The binder covers a mixed surface on an AlpA family phage regulatory protein from Spongiibacter: a helix bearing serines and acidic side chains, flanked by loops rich in proline, glycine and basic residues. It is an antibody Fv whose heavy chain lies mainly along the helix while its light chain covers the loops.

Target sequence: MPEREILNREEVAALLGIAPQSLTNRIARGGPFPPYRELSPRCRVWLRSDVESWISTMPKRASASRKARNFRAAR

Starting design: VH: QVQLQESGPGLVKPSQTLSLTCTVSGYSITSVGSWNWIRQHPGKGLEWIGYIYSAGTTSYNPSLKSRVTISRDTSKNQFSLKLSSVTAADTAVYYCARRHRDDDYWGQGTLVTVSS VL: DVVMTQSPLSLPVTLGQPASISCRSSQSLVLGEGLNFLEWFQQRPGQSPRLLIYGASNRASGVPDRFSGSGSGTDFTLKISRVEAEDVGVYYCYQTYKSPYTFGQGTKLEIK

Predicted complex (target, then binder):
Amino acid sequence: MPEREILNREEVAALLGIAPQSLTNRIARGGPFPPYRELSPRCRVWLRSDVESWISTMPKRASASRKARNFRAAR
Amino acid sequence: QVQLQESGPGLVKPSQTLSLTCTVSGYSITSVGSWNWIRQHPGKGLEWIGYIYSAGTTSYNPSLKSRVTISRDTSKNQFSLKLSSVTAADTAVYYCARRHRDDDYWGQGTLVTVSS
Amino acid sequence: DVVMTQSPLSLPVTLGQPASISCRSSQSLVLGEGLNFLEWFQQRPGQSPRLLIYGASNRASGVPDRFSGSGSGTDFTLKISRVEAEDVGVYYCYQTYKSPYTFGQGTKLEIK
Repeated sequence: MPEREILNREEVAALLGIAPQSLTNRIARGGPFPPYRELSPRCRVWLRSDVESWISTMPKRASASRKARNFRAAR
Repeated sequence: QVQLQESGPGLVKPSQTLSLTCTVSGYSITSVGSWNWIRQHPGKGLEWIGYIYSAGTTSYNPSLKSRVTISRDTSKNQFSLKLSSVTAADTAVYYCARRHRDDDYWGQGTLVTVSS
Repeated sequence: DVVMTQSPLSLPVTLGQPASISCRSSQSLVLGEGLNFLEWFQQRPGQSPRLLIYGASNRASGVPDRFSGSGSGTDFTLKISRVEAEDVGVYYCYQTYKSPYTFGQGTKLEIK
């Protein structure tokens, strides 16, 4: 039930605290992003428990961890 | 206490499929985190093979992805590695590991030798 | 693939003296400000690898404070402030910035 909840790009980006375009850019440029499944070449879906698992493996900042979103988008 | 233990044949003939199972106790494989297979070649370093996530999504090392399958059996709390068409180059110690941000659990490792 | 290069590959050290191991990545491992996808592992003789440092500079659970990590982007360092006998083993850096995840070739620390 919860492990099968399907998320779209906007929902995943909201969970990560980033703009949806930032998530798209990470995927296109090979940066860190949660694993997804492709229903078709233009249709990506995420499973909530996989996104949560990915978040649980992300590092945190060394000196600013109390303020940091470890998965915040980067340039 | 979380424990991971690899099991499977220690000797595999060339061209056959290497098959290993990681039995997990003290923790559910459906919980958050990634469940990894990693190998260590004799006298060499470590190589990441792939993982399976809590909902079953997998990711594989591209150098191996045509030959590798990682799967799970949630009823037995196990996840498994199959590597097809093995050669002597696949001789290694194989580890299963759970990864989490600030902690990890590894099995003891199991040596798999590919030889005629 | 991200290539991880360690230096030195062999590190003889006198007990009680400091040790320093360098790791360089072929690509940046930093996301944003200070979020580095770089880890350090220790493998004692006959044992499985053990996580020492994550996020370049954070000690993992149960790791003594004589271990510290530093660096960002492409250049990273593991330091042991005072080497003890149980520190003998091989040390690996590891990146999880992009697939395939890759290890450095290892640095063998020995007591001389």

All structures and outcomes described here are computed predictions, and none has been measured. Residues are numbered sequentially along each chain, not by an antibody scheme. Each variant is made from the running best and compared with it, beginning with the starting design.

Problem: How does heavy-chain A55V + light-chain N36Q compare with the start?

Solution: It ranks far lower. Heavy-chain A55, in CDR-H2, rests against target L47 and hydrogen-bonds through its backbone to target R37 and D50, whereas light-chain N36 only grazes target P59. The variant cannot be placed reliably, so its contacts are unknown. A branched valine may crowd the closely fitted loop, though the two edits cannot be separated.

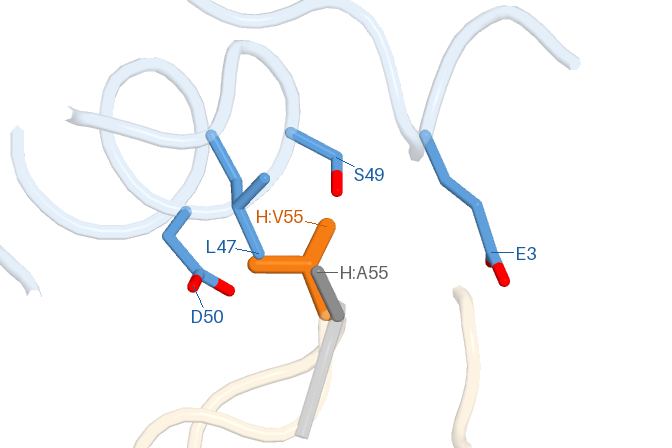
Heavy-chain A55V is overlaid on the earlier pose near target L47, S49 and D50, with the old side chain gray, the new one orange and target residues blue. Only one of the repeated predictions is pictured each time, with dashes for its possible hydrogen bonds; only those that persist from model to model count as bonds in the text.

Problem: What follows from heavy-chain Y53R + heavy-chain A55T + light-chain S57W?

Solution: This variant is predicted to bind more weakly. Heavy-chain Y53 lies against target P35, D50, S53 and W54, while light-chain S57 just brushes target A62. No dependable pose emerges after the edits. Arginine may suit the partly nonpolar patch poorly, and threonine again puts a branch beside the bonding backbone of heavy-chain position 55.

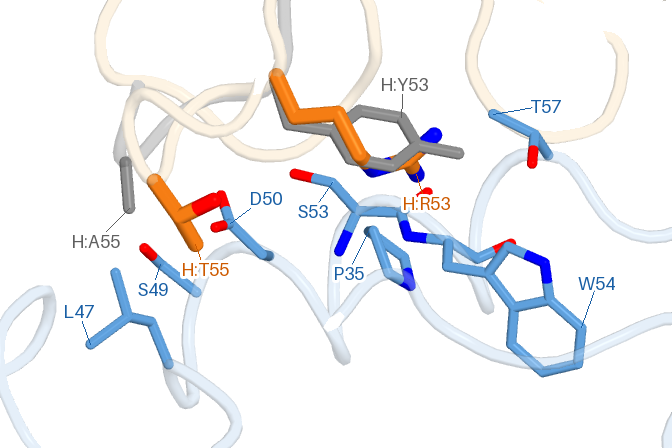
Heavy-chain Y53R + A55T is overlaid on the earlier pose beside target P35, L47, D50 and W54.

Problem: Where does heavy-chain G33A + Y53L rank?

Solution: It ranks far higher and becomes the running best, carrying both edits forward. Heavy-chain A33, in CDR-H1, keeps the backbone hydrogen bond to target S53. The leucine retains tyrosine's contacts with target P35, D50 and S53 but gives up W54.

Nearby, heavy-chain Y51 now meets target P35, and heavy-chain S54 adds hydrogen bonds to target S49 and D50, although light-chain L31 loses target P32. The smaller leucine may let CDR-H2 settle closer, and alanine may steady CDR-H1. Either could account for the gain.

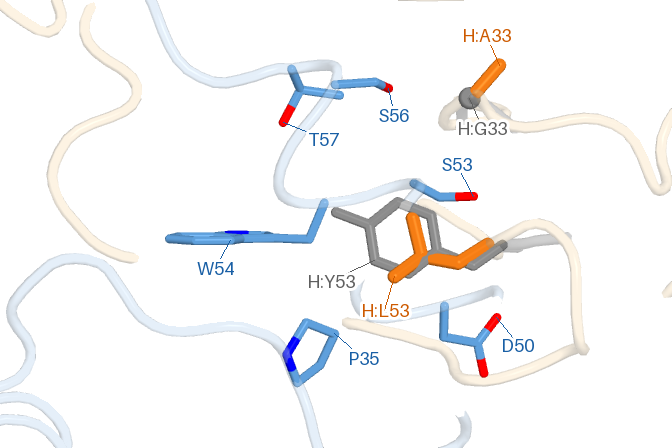
Heavy-chain G33A + Y53L is shown with target P35, D50, S53 and W54.

Problem: What is the effect of light-chain G34L + Y97W?

Solution: The variant is inferior by the score. In CDR-L3, tryptophan covers target G31 and P32 as tyrosine does. In CDR-L1, the glycine lightly touches target K60, R61 and A62, but the leucine finds no lasting contact. Light-chain E33 also loses its backbone hydrogen bond to target R61, while light-chain K98 gains contact with target G31. Glycine's flexibility may help CDR-L1 make that bond.

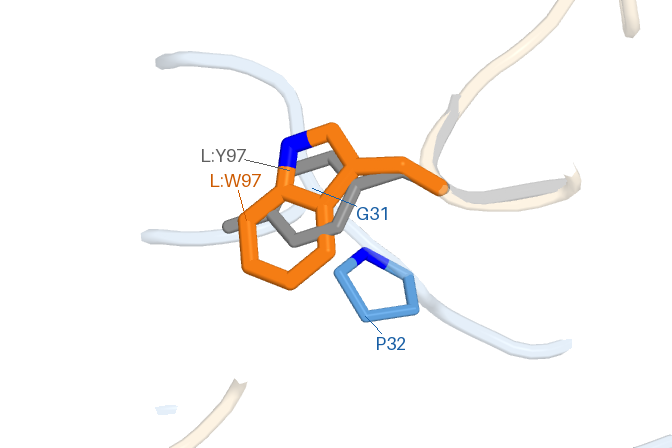
Light-chain Y97W appears beside target G31 and P32.

Problem: How does heavy-chain R101Q + light-chain L31D + light-chain Y54A fare?

Solution: Predicted binding is much weaker. In the running best, heavy-chain R101 of CDR-H3 forms a backbone-to-backbone hydrogen bond with target S56. Both it and light-chain framework residue Y54 lean on target K60, and light-chain L31 lies against target R26. The variant has no trustworthy pose. Lost packing along these long basic side chains is a plausible cause, even though the edits make the binder more negative.

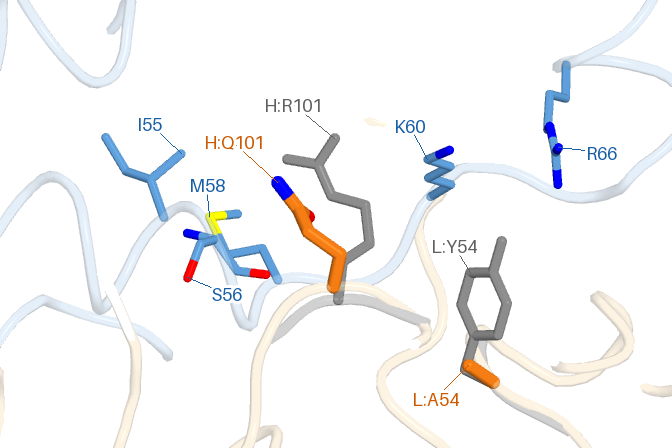
Heavy-chain R101Q + light-chain Y54A is overlaid on the earlier pose near target S56, M58 and K60.

Problem: What happens with heavy-chain A33Q + light-chain K98E?

Solution: The ranking falls steeply. Heavy-chain A33 bonds through its backbone to target S53, while light-chain K98 bonds to the backbone of target R29 and touches G30. The new contacts are uncertain. Glutamine may be too large where glycine and alanine fit, and glutamate cannot donate a hydrogen bond to a backbone carbonyl as lysine can.

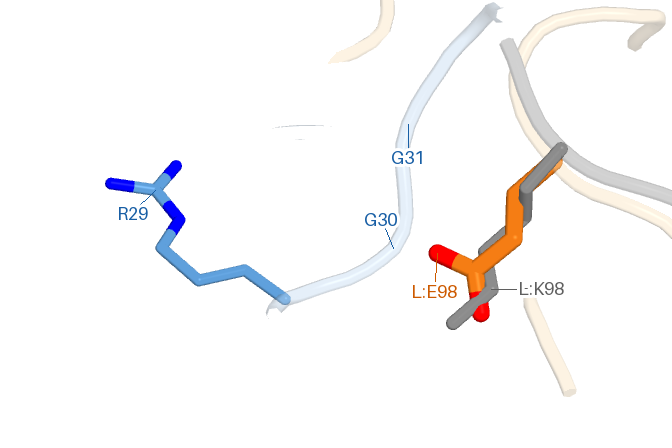
Light-chain K98E is shown with target R29, G30 and G31.

Problem: How does heavy-chain V32Y + heavy-chain S54R + light-chain G32N compare?

Solution: It is predicted to bind more tightly, and all three edits join the running best. Like the valine, heavy-chain Y32 sits against target E52 and S53, but it adds a hydrogen bond to target E52 and a backbone one to target S56. Heavy-chain R54 trades serine's hydrogen bonds to target S49 and S53 for packing on S49, keeping its backbone bond to target D50. Light-chain N32 skims target R61, where glycine has no stable contact.

Elsewhere, heavy-chain T57 and R101 gain contact with target Y36 and P59 respectively. Heavy-chain A33 loses its bond to target S53, and heavy-chain A55 leaves target L47. Tyrosine's reach and hydroxyl are a reasonable explanation for the gain, but its contribution is not isolated.

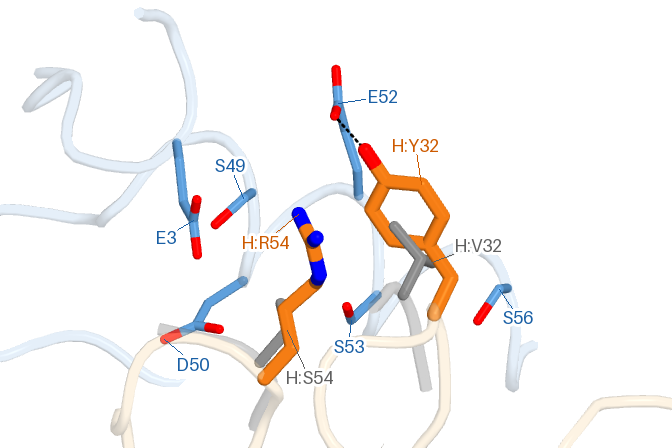
Heavy-chain V32Y + S54R is shown along target S49, D50, E52, S53 and S56.

Problem: Where does heavy-chain L53N + heavy-chain T57L + light-chain Y97F stand?

Solution: It stands far below the running best. Heavy-chain T57 hydrogen-bonds to target R37 and D50 and nestles against P35 and Y36. Heavy-chain L53 also covers target P35, and light-chain Y97 covers target G31 and P32. The variant's placement is unresolved. The heavy-chain edits seem the likelier cause, since they remove a bonding hydroxyl and make a nonpolar contact polar, whereas phenylalanine preserves the ring.

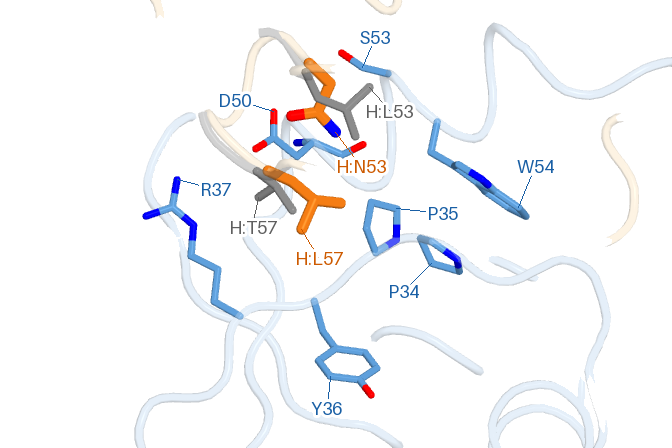
Heavy-chain L53N + T57L is overlaid on the earlier pose near target P35, Y36, R37 and D50.

Problem: What comes of heavy-chain S31Q + heavy-chain Y51K + light-chain L35N?

Solution: By the score, it is greatly inferior. The binder shifts on the target. Heavy-chain position 51 exchanges packing on target P35 for salt bridges with target E5 and E11. Light-chain position 35 leaves target P59 and K60 to bond with the backbone of target E3. Heavy-chain position 31 loses its faint touch on target S53, and heavy-chain Y32 loses its bonds to target E52 and S56. The new polar contacts apparently do not compensate.

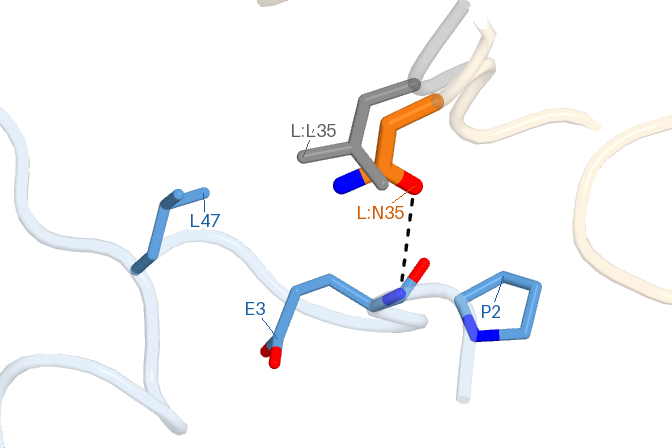
Light-chain L35N is shown near target P2, E3 and L47, with the old binder overlaid on the new pose.

Problem: What does light-chain L35V + Y101P do?

Solution: It ranks lower. The valine keeps target P59 but touches R61 in place of K60, and the proline loses tyrosine's marginal contact with target W54. Light-chain E33 no longer bonds to target R61, light-chain Y54 leaves target K60, and heavy-chain T57 leaves target Y36. Leucine's shape may fit this target loop better, or proline may distort CDR-L3.

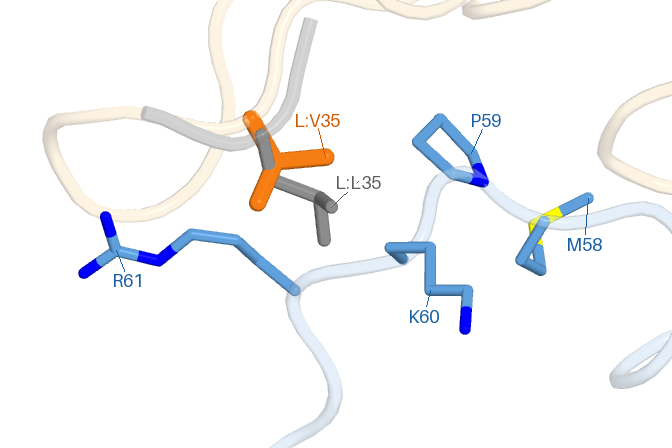
Light-chain L35V appears beside target P59, K60 and R61.

Problem: How does heavy-chain T57D + light-chain F37V perform?

Solution: Much weaker binding is predicted. Light-chain F37 spans target P32, M58 and P59, and heavy-chain T57 bonds to target R37 and D50. With no reliable pose for the variant, the reasons are inferred: valine is probably too short to replace the ring, and aspartate may be repelled by target D50.

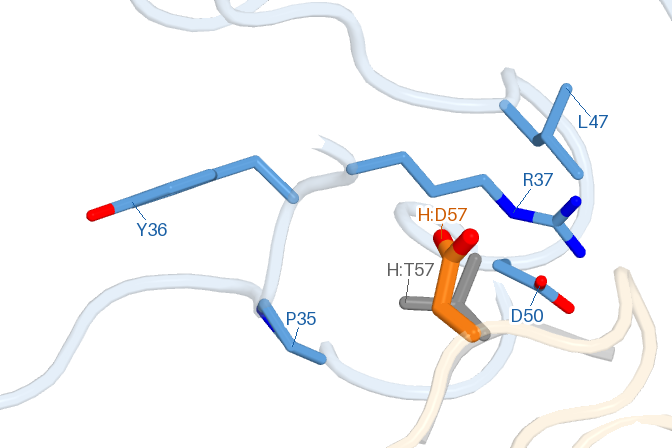
Heavy-chain T57D is overlaid on the earlier pose beside target P35, R37 and D50.

Problem: What is the outcome of heavy-chain R54P + light-chain L35I + light-chain Y97H?

Solution: This variant ranks far lower. Its contacts cannot be assigned with confidence. Heavy-chain R54 bonds through its backbone to target D50, and proline lacks the amide hydrogen such a bond probably needs. Isoleucine may also alter the fit on target P59 and K60, while histidine offers target G31 and P32 a smaller, more polar ring.

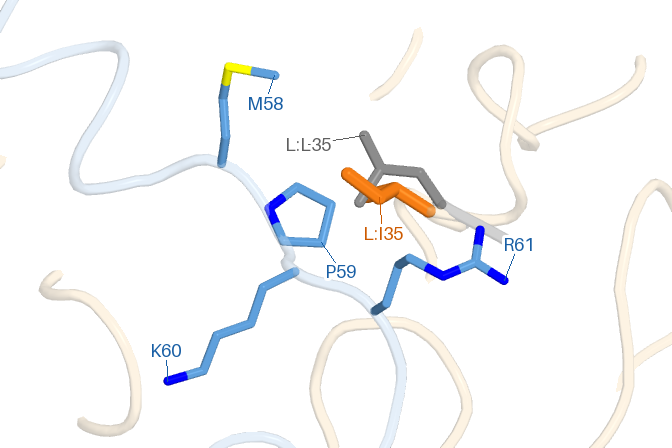
Light-chain L35I is overlaid on the earlier pose near target M58, P59 and K60.

Problem: Where does light-chain N32L + R59T rank?

Solution: It comes out about level, and the running best stays. Light-chain position 32 gives up only a glancing contact with target R61, and light-chain position 59 has no persistent target contact before or after. Both appear peripheral.

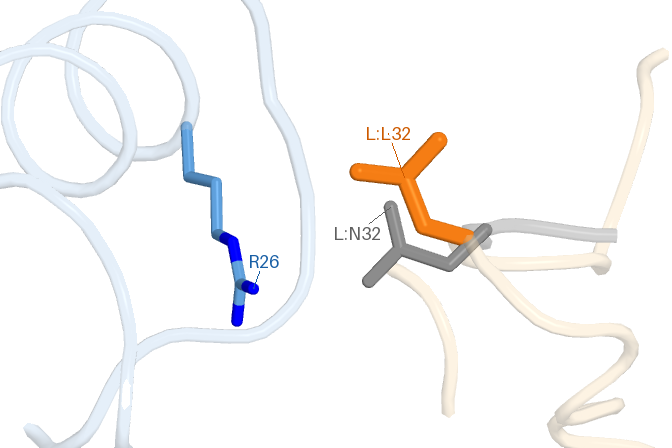
Light-chain N32L is shown with target R26.

Problem: What results from light-chain G55A + Y97F?

Solution: Predicted binding is essentially unchanged, and neither edit is kept. Phenylalanine covers target G31 and P32 as tyrosine does, suggesting that the hydroxyl is dispensable. The alanine, in CDR-L2, grazes target K60 as well as the P59 that glycine brushes. Light-chain Y54 and N58 lose their contacts with target K60, and heavy-chain R101 comes close to that like charge, with no evident net cost.

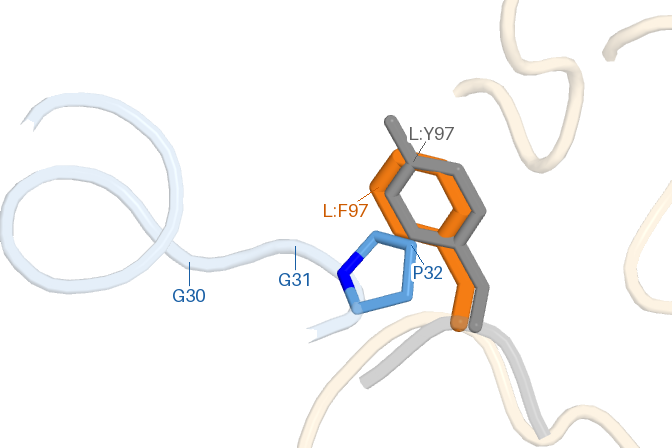
Light-chain Y97F appears beside target G30, G31 and P32.

Problem: How does heavy-chain L53F + T57N fare?

Solution: It is far inferior by the score. Phenylalanine keeps leucine's contacts and reaches target W54, as the starting tyrosine does. Asparagine still bonds to target D50, but loses threonine's bond to target R37, its backbone bond to D50 and its packing on P35 and Y36. Heavy-chain A33 gains a backbone bond to target S56, yet heavy-chain Y32 loses its bond to target E52, and heavy-chain Y51 and R54 leave target P35 and S49. The bulkier ring, the missing threonine or both may unseat CDR-H2.

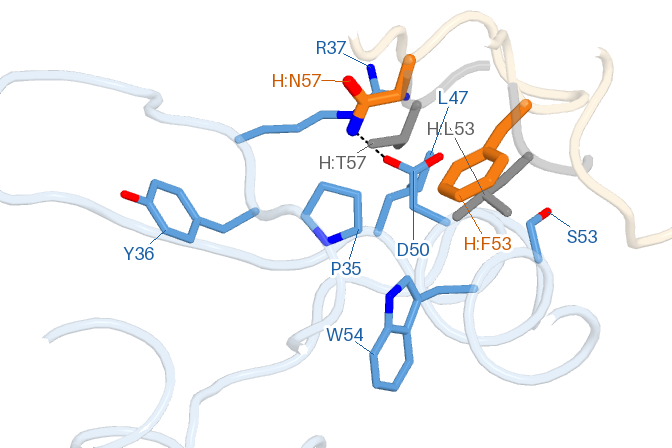
Heavy-chain L53F + T57N is shown with target P35, Y36, R37, D50 and W54.

The overall best carries heavy-chain V32Y + G33A + Y53L + S54R and light-chain G32N. It ranks far higher than the start, and its interface is predicted with confidence.

Final design: VH: QVQLQESGPGLVKPSQTLSLTCTVSGYSITSYASWNWIRQHPGKGLEWIGYILRAGTTSYNPSLKSRVTISRDTSKNQFSLKLSSVTAADTAVYYCARRHRDDDYWGQGTLVTVSS VL: DVVMTQSPLSLPVTLGQPASISCRSSQSLVLNEGLNFLEWFQQRPGQSPRLLIYGASNRASGVPDRFSGSGSGTDFTLKISRVEAEDVGVYYCYQTYKSPYTFGQGTKLEIK

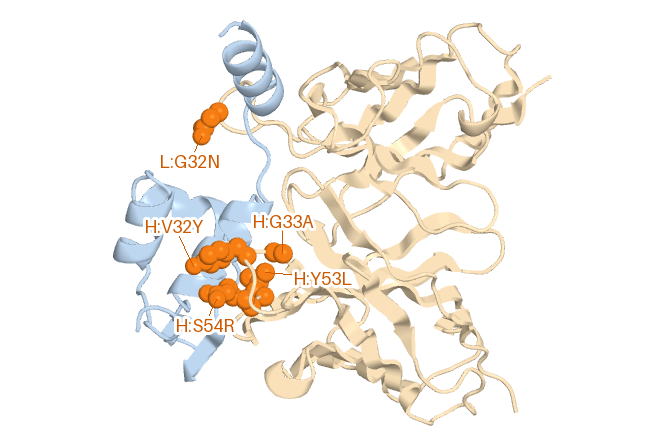
The whole final complex is shown with the target pale blue, the binder pale orange and the side chains that differ from the start as orange spheres.

The predictions favor a CDR-H2 fitted closely around target P35, R37 and D50. On the heavy chain, that means aromatic Y51, nonpolar L53, the small hydroxyl-bearing T57, and a backbone free to hydrogen-bond from positions 54 to 57. Along the helix, they favor heavy-chain Y32 reaching target E52, a small residue at heavy-chain position 33, and the long heavy-chain R101 lying across target S56 to K60.

On the light chain, they favor nonpolar cover for the target's prolines: L35 on target P59, F37 between target P32 and P59, and tyrosine or phenylalanine at position 97 over target G31 and P32.

They disfavor variants with branching at heavy-chain position 55, proline at heavy-chain 54, polar or aromatic residues at heavy-chain 53, or replacements for heavy-chain T57. The same goes for trimming the light chain's packing residues or reversing the charge of light-chain K98. Because every variant combines edits, these preferences for single positions remain inferences.